Reshaping a minibinder against a NifU domain protein

The starting design is a 90-residue minibinder that lays its first helix across a largely helical face of its target, with a strand and nearby loops adding contacts at the edges. The target is the NIF system FeS cluster assembly NifU N-terminal domain-containing protein from Ligilactobacillus saerimneri. Nothing here is measured: every structure and every effect on binding is a prediction.

Target sequence: MGLASLNNLYREIVLEHAQYPQNKGSLPKATHEQTLHNPTCGDTITVQLQIQDNKVIQACFSGQGCSISQASASILTEVVQGHSVDDCRHMVTAFSDLVIGQEIEPADEQLLGDAAILGSVAQFPTRIKCATLAWKALYQAIGATEEGR

Starting binder: HRGRSLREILQDLKVYFIMIMQSPRARVIFREENGRIVVRVTYRLRGRPRRELERVLTEEQIDALYDFMEEYPNGGDSDEEYEEFLRIIQ

Folding the sequences together gives this model.
Amino acid sequence: MGLASLNNLYREIVLEHAQYPQNKGSLPKATHEQTLHNPTCGDTITVQLQIQDNKVIQACFSGQGCSISQASASILTEVVQGHSVDDCRHMVTAFSDLVIGQEIEPADEQLLGDAAILGSVAQFPTRIKCATLAWKALYQAIGATEEGR
Amino acid sequence: HRGRSLREILQDLKVYFIMIMQSPRARVIFREENGRIVVRVTYRLRGRPRRELERVLTEEQIDALYDFMEEYPNGGDSDEEYEEFLRIIQ
């Protein structure tokens, strides 16, 4: 798939998720939560997770921000469901490499699923923080060495 | 950092510095090499020429980076924060 085709797909997915966000709202059964604020652009994203038996049962996001931060949060809530906490840490780590244009292993790309298209943001350095805000919130919500709450 | 594996340290550093301190004028890449963590930084502070550096991080530098992350939990892309980061890894 050529660069122009990836940019078109990226744009379509970002617009769709920004206009029709998945899992936007409050999660009454949340076991883990983190709110982050991007001081550069003013975006604020809250990620809420219901984690049971080391797995993400449900994820929601809320807050305000640009189309990219909203789309990234929407995609995040879809791709983390059903995955273990350790898988989610690995996802965030792979996502971090992806958004700065580093190649990632095919298995990591498969793990990221639809989130892999956000790698196109590497072409727009001013937007990398927008794309990563929710993913950092996820990482902090589940903790680097925490075994859950 | 005490109690963390090399993999966990690399994950923490990537998430914080790649996701928070990236800006149009700075790029931070962490990798593992020979059981050590290596950082490569390309940056341009306002009014100064673009600079690059690459360092193998010592345990003391890793500990200092964890203190930095705790002091600046939300991070920013200010020249002052980049200068502090650079002082730690030099």
């Amino acid at each position: 798939m050529g660069l122009a085709s990836l940019n078109n797909l990226y744009r379509e997915i970002v617009l769709e998720h920004a206009q029709y966000p998945q899992n936007k709202g409050s999660l009454p059964k949340a076991t883990h939560e983190q709110t982050l604020h991007n001081p550069t652009c003013g975006d604020t994203i809250t990620v809420q997770l219901q984690i049971q038996d080391n797995k993400v049962i449900q994820a929601c996001f809320s807050g305000q921000g640009c189309s990219i931060s909203q789309a990234s949060a929407s995609i995040l809530t879809e791709v983390v469901q059903g995955h273990s906490v350790d898988d989610c840490r690995h996802m965030v780590t792979a996502f971090s490499d992806l958004v700065i244009g580093q190649e990632i292993e095919p298995a990591d790309e498969q793990l990221l699923g639809d989130a892999a298209i956000l790698g196109s943001v590497a072409q727009f350095p001013t937007r990398i923080k927008c794309a990563t805000l929710a993913w950092k919130a996820l990482y902090q919500a589940i903790g680097a060495t925490e075994e859950g709450r | 950092h005490r109690g963390r594996s090399l993999r966990e340290i690399l994950q923490d550093l990537k998430v914080y510095f790649i996701m928070i301190m990236q800006s149009p004028r700075a790029r931070v890449i962490f990798r593992e090499e020979n059981g050590r963590i290596v950082v490569r930084v390309t940056y341009r502070l306002r009014g100064r020429p673009r600079r690059e550096l690459e360092r193998v991080l010592t345990e003391e530098q890793i500990d200092a980076l964890y203190d930095f992350m705790e002091e600046y939990p939300n991070g920013g892309d200010s020249d002052e924060e980049y200068e502090e980061f650079l002082r730690i890894i030099q």

Along that helix, the binder's D12 hydrogen bonds to target Y139, and its K14 forms a salt bridge with target D97. Binder V15, I18 and M19 supply nonpolar contacts, and Q22, in the following loop, reaches the target's I100 and I128. Each mutant is built on the best design so far, called the template, and compared with it.

Computationally, the binder carrying I18A binds far more favorably than the starting design. The isoleucine in the first helix rests against target S96 and I100, while alanine keeps only S96. Elsewhere, binder K14 gains contact with target T93, and binder R27 adds a hydrogen bond to the backbone of target A122. A plausible reading is that the branched side chain props the surfaces apart, and a methyl group lets the neighbors settle. I18A enters the template.

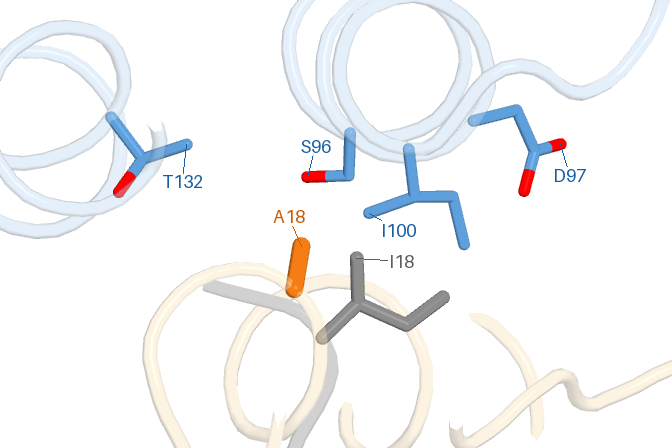
I18A beside target S96, D97, I100 and T132, with the old side chain in gray, the new one in orange and target residues in blue. The close-ups each come from a single predicted structure, whose polar contacts are dashed; the text goes by what most predictions agree on, which may be fewer bonds.

What M19L produces is weaker predicted binding. In the template, this first-helix methionine touches target L133 and K136 and makes a backbone hydrogen bond to target K129. Leucine touches all three but lacks the hydrogen bond. Both residues are hydrophobic, so the cost may lie in how the shorter, branched leucine fits this particular pose. The template keeps methionine.

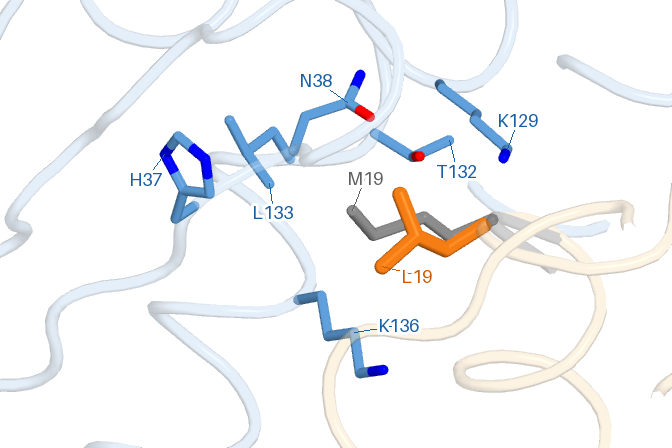
M19L with target K129, T132, L133 and K136.

Next is the mutant with Q22E, I29F and R48Q, and the computed verdict is a badly impaired binder. In the loop, binder residue 22 trades target I100 for I128 and acquires a negative charge. On the first strand, binder F29 keeps target Q102 and adds I100, while loop residue 48 has no lasting contact in either form. The helix contacts change too, with binder V15 losing target K136 and binder M19 moving from target L133 toward V92, F95 and S96. No single substitution can be blamed, and none is kept.

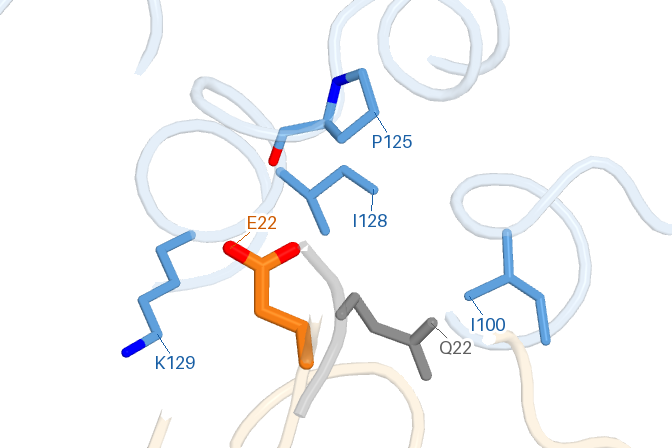
Q22E with target I100, P125, I128 and K129.

For K14Q, the predicted result is a large loss relative to the template. The lysine, on the first helix, lies against target T93 and D97 and pairs its charge with the aspartate. With glutamine, the binder has no reliable placement on the target. Glutamine can hydrogen bond but carries no charge, which suggests that the salt bridge helps anchor the helix. Lysine stays.

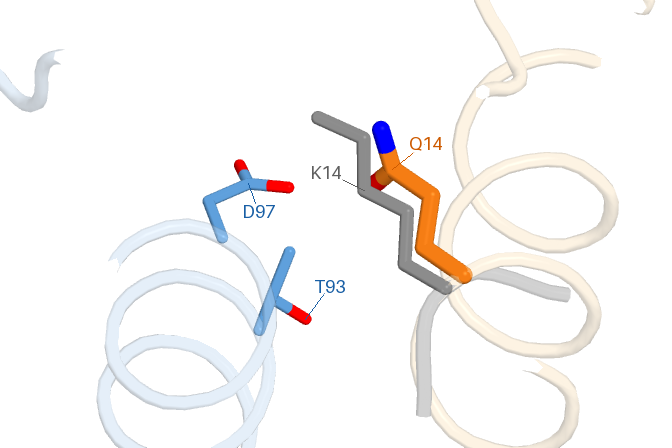
K14Q with target T93 and D97.

Under I20S, S23T, R27K and E71R, predicted affinity goes up. Binder residue 20 in the first helix and residue 23 in the following loop only graze the target, before and after, and residue 71 in the second helix makes no consistent contact. On the strand, binder K27 keeps the arginine's hydrogen bond to the backbone of target I100 but gives up the one to A122. These contacts do not explain the gain. All four substitutions join the template.

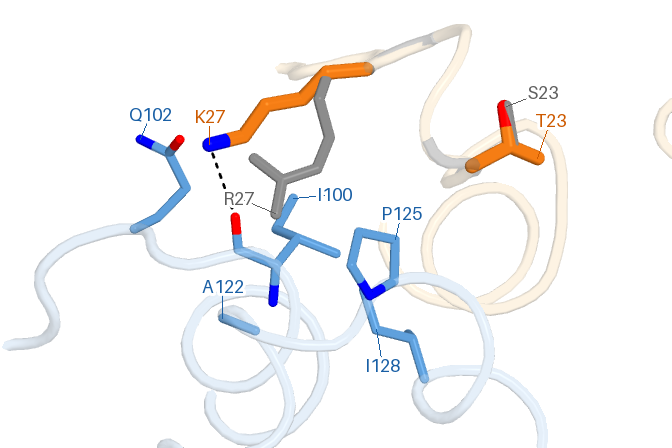
R27K and S23T with target I100, Q102, A122, P125 and I128.

The set D12V, A18Q, P73Q and D77E underperforms the template in the model. In the first helix, binder V12 still touches target Y139 but loses the hydrogen bonds, while binder Q18 gains hydrogen bonds to target D97 and the S96 backbone. In a later loop, binder Q73 loses the proline's backbone hydrogen bond to target K136, and binder E77 preserves a salt bridge with target K129 while adding a hydrogen bond to T40. Binder K14 also lets go of target T93. The new bonds apparently fail to repay the losses, and the set is dropped.

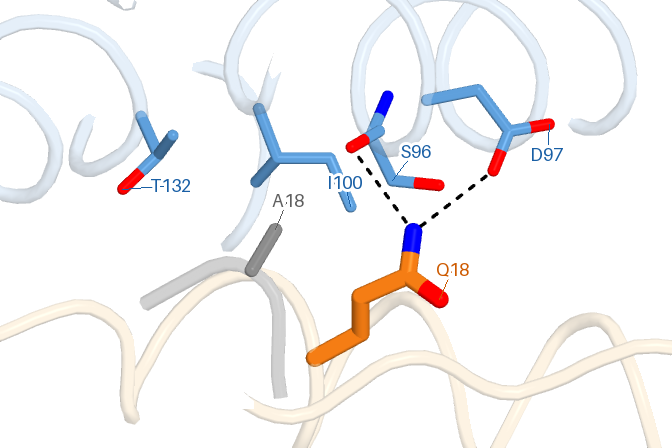
A18Q with target S96, D97, I100 and T132.

The binder carrying E8W, K14M, P24L and I29V is computed to bind far less favorably than the template. No dependable pose emerges, so only the old contacts offer clues. Binder E8 sits at the fringe of the interface, P24 touches target T126, and I29 touches target Q102. Methionine at binder position 14 has much of lysine's length but cannot form the salt bridge with target D97. That echoes K14Q, although the other substitutions may contribute. The template is unchanged.

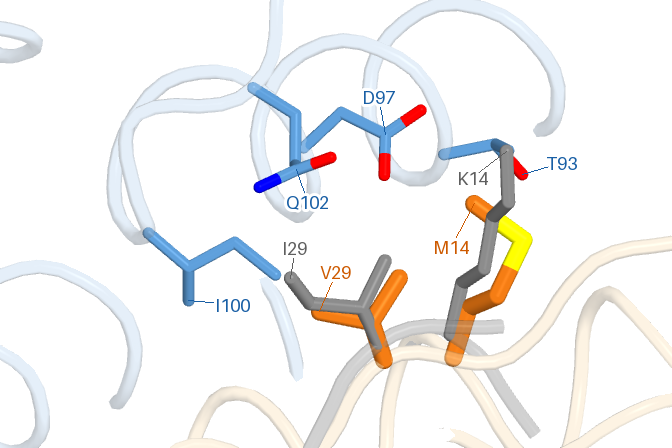
K14M and I29V with target T93, D97, I100 and Q102.

Together, D12N, K14Y, V15L and A18F produce much weaker predicted binding. All four lie on the contact face of the first helix, and the mutant cannot be placed with confidence. It removes the charges facing target Y139 and D97, enlarges the valine that fits against target V92, K136 and Y139, and puts a ring where alanine meets target S96. Crowding and the missing salt bridge are both plausible causes. Nothing carries forward.

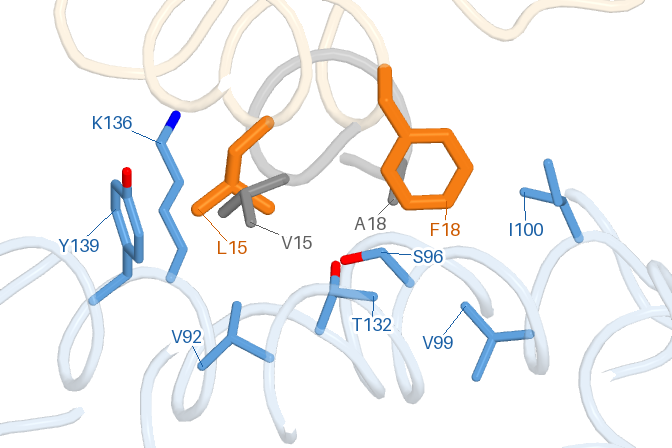
V15L and A18F with target V92, S96, I100, K136 and Y139.

Next is the mutant with M19L, E59P and E81I, and the computed verdict is an improved binder. The pose shifts, and binder L19 nestles among target F95, S96, T132, W135 and K136, a partly aromatic pocket well suited to leucine. Binder Q22 leaves target I100 to touch I128 and hydrogen bond to T132, while binder K27 now leans on target I100. Binder residues 59 and 81, in the second and third helices, have no stable contact with the target.

M19L alone was predicted to hurt an earlier template, so context evidently matters. The two accompanying substitutions, or the four adopted in between, may favor the shifted pose, but no mutant separates these possibilities. All three substitutions enter the template.

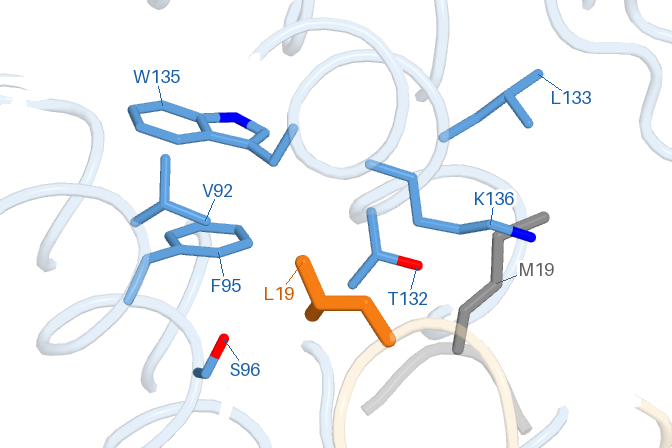
M19L with target F95, S96, T132, W135 and K136.

For V15M, L19M and Y66R, the modelled result is a large loss. The longer binder M15 keeps target V92 and Y139 but loses T93, and binder M19 gives up target F95 and S96 while picking up V92. Residue 66, in the binder's second helix, makes no lasting contact either way. Binder S20 gains a hydrogen bond to target K136, but the links from binder Q22 to target T132 and from binder D77 to target K129 disappear. Two long side chains a turn apart may seat the helix less well. The template stands.

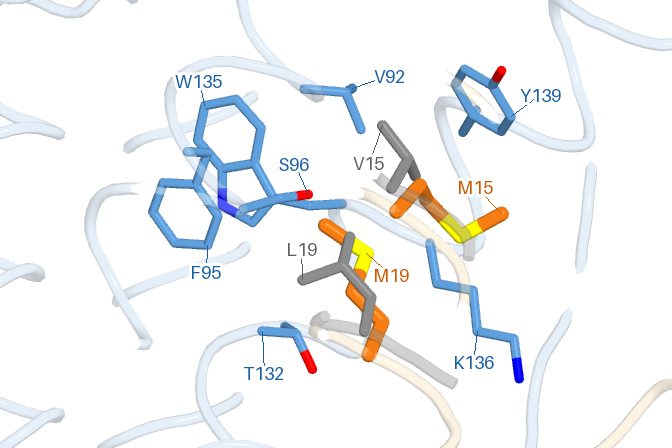
L19M and V15M with target V92, F95, S96, W135 and Y139.

Under D12Y, predicted affinity falls sharply. The binder's aspartate hydrogen bonds to target Y139, whereas tyrosine merely rests against it. The effect spreads along the helix and beyond: binder K14 loses target T93, binder L19 loses target S96, and binder Q22 loses its hydrogen bond to target T132. The small polar residue seems to hold the helix in register in a way an aromatic ring cannot, so aspartate stays.

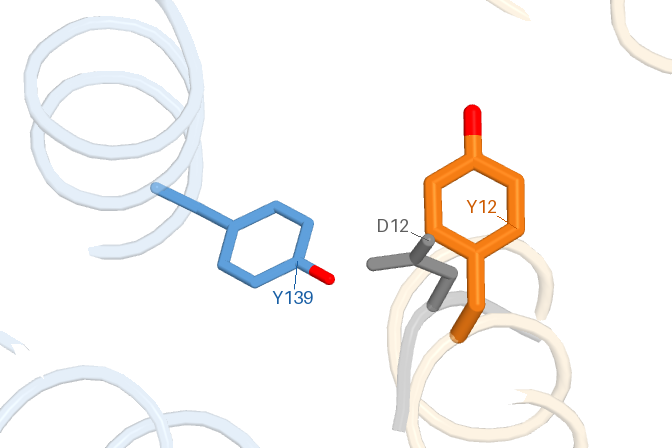
D12Y with target Y139.

The set V15L, A18K, L19T and K27D is predicted to underperform the template by a wide margin. It yields no trustworthy pose. Binder positions 15 and 18 grow where small residues fit, and position 19 offers a shorter, more polar side chain to the pocket at target F95 and W135. Aspartate at binder position 27 also lacks the reach and donor group that lysine brings to target I100. Any of these could matter, and all are discarded.

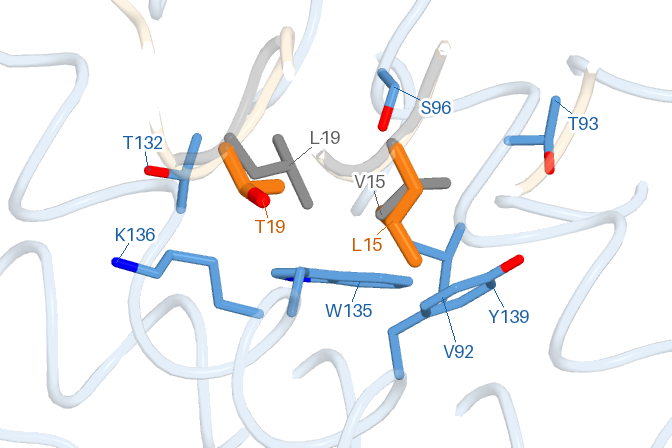
L19T and V15L laid onto the earlier design's pose, with target V92, T93, S96, W135 and Y139.

Computationally, the binder carrying Q22D binds far less favorably than the template. Glutamine extends from the loop to touch target I128 and hydrogen bond to T132, but the shorter aspartate only brushes target I128 and K129. Binder K27 also loses its packing against target I100, and binder D77 its salt bridge with target K129. Poor reach and a charge beside a nonpolar patch are likely costs. Glutamine is retained.

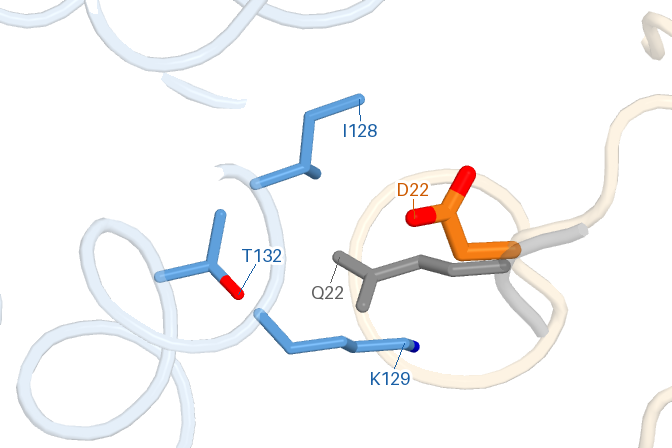
Q22D with target I128, K129 and T132.

What Q22Y produces is essentially unaltered predicted binding. Tyrosine gives up the hydrogen bond to target T132 but keeps I128, adds P125 and hydrogen bonds to the backbone of Q123. The T132 bond therefore looks replaceable, provided a neutral side chain is long enough to pack here and find another partner. With no clear gain, the template keeps glutamine.

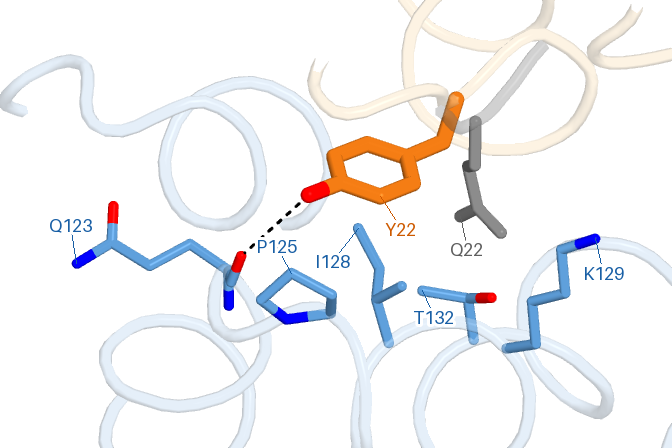
Q22Y with target Q123, P125, I128 and T132.

Next is the mutant with R2Y, A18L, L19D and N74E, and the computed verdict is a severely impaired binder. No convincing bound arrangement is found. In the template, binder loop residues 2 and 74 have little or no contact with the target, so suspicion falls on the helix. Aspartate at position 19 would bury a charge near target F95 and W135, and leucine at 18 restores bulk opposite target S96. Neither effect is isolated, and the template stays as it is.

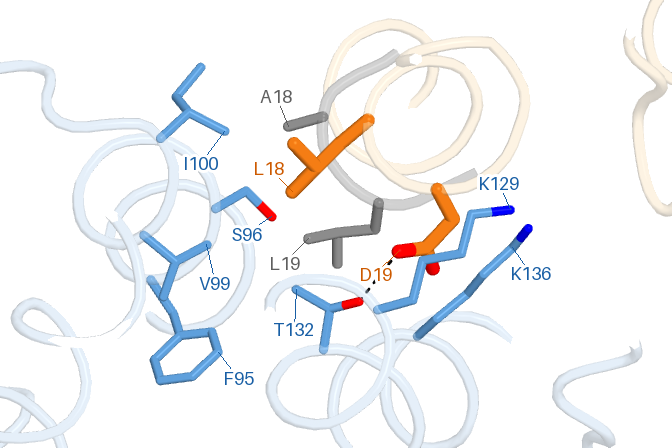
L19D and A18L with target F95, S96, I100, T132 and K136.

For R2A, E8I and K14Q, the predicted result is a large loss. Binder residue 2 has no lasting contact in either form. In the first helix, binder E8 rests on target T145, whereas isoleucine only skims that area. Binder Q14 hardly reaches target S96 and D97, and both the salt bridge and the contact with target T93 are gone. Given the result for K14Q alone, it is the likeliest cause. The set is not adopted.

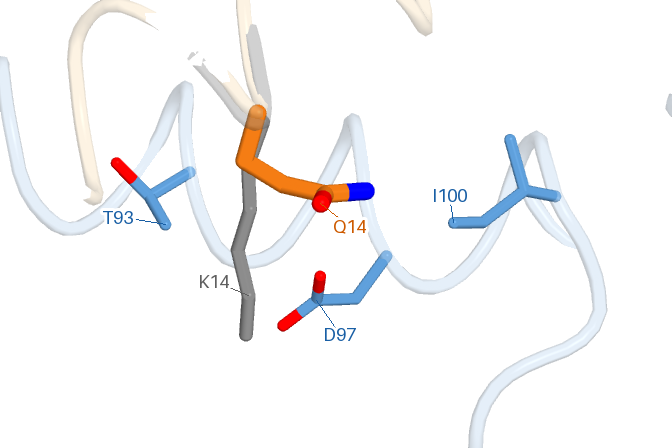
K14Q with target T93, D97 and I100.

The best design overall carries I18A, M19L, I20S, S23T, R27K, E59P, E71R and E81I. It is predicted to bind far better than the starting design, and its interface is modelled with confidence.

Final binder: HRGRSLREILQDLKVYFALSMQTPRAKVIFREENGRIVVRVTYRLRGRPRRELERVLTPEQIDALYDFMERYPNGGDSDEIYEEFLRIIQ

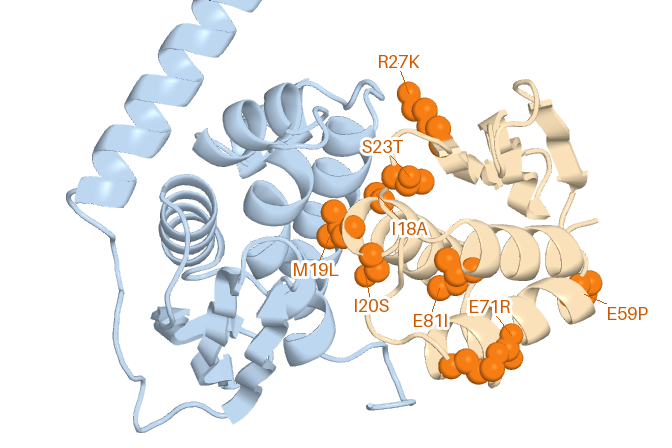
The final complex, with the target in pale blue, the binder in pale orange and side chains that differ from the start as orange spheres.

For this target, the predictions favor a closely seated helix with two polar anchors: an aspartate at binder position 12 to hydrogen bond with target Y139, and a lysine at 14 to pair with target D97. Beside them they favor compact nonpolar residues, with valine at 15 against target V92, T93 and Y139, and alanine at 18 against target S96. Leucine at 19 suits the pocket at target F95 and W135, but appears to pay off only when the pose lets it get there.

Beyond the helix, the favored design has a long, neutral side chain able to hydrogen bond at binder position 22, either glutamine or tyrosine, next to target I128. It also keeps binder K27 on target I100, binder I29 on target Q102 and binder D77 paired with target K129. The predictions argue against removing the charge at binder position 14, losing the hydrogen bonds at 12, adding bulk at 18 or placing an acid at 22. Larger residues at 15 and polar ones at 19 also look unfavorable, though that evidence comes only from mutants with several substitutions.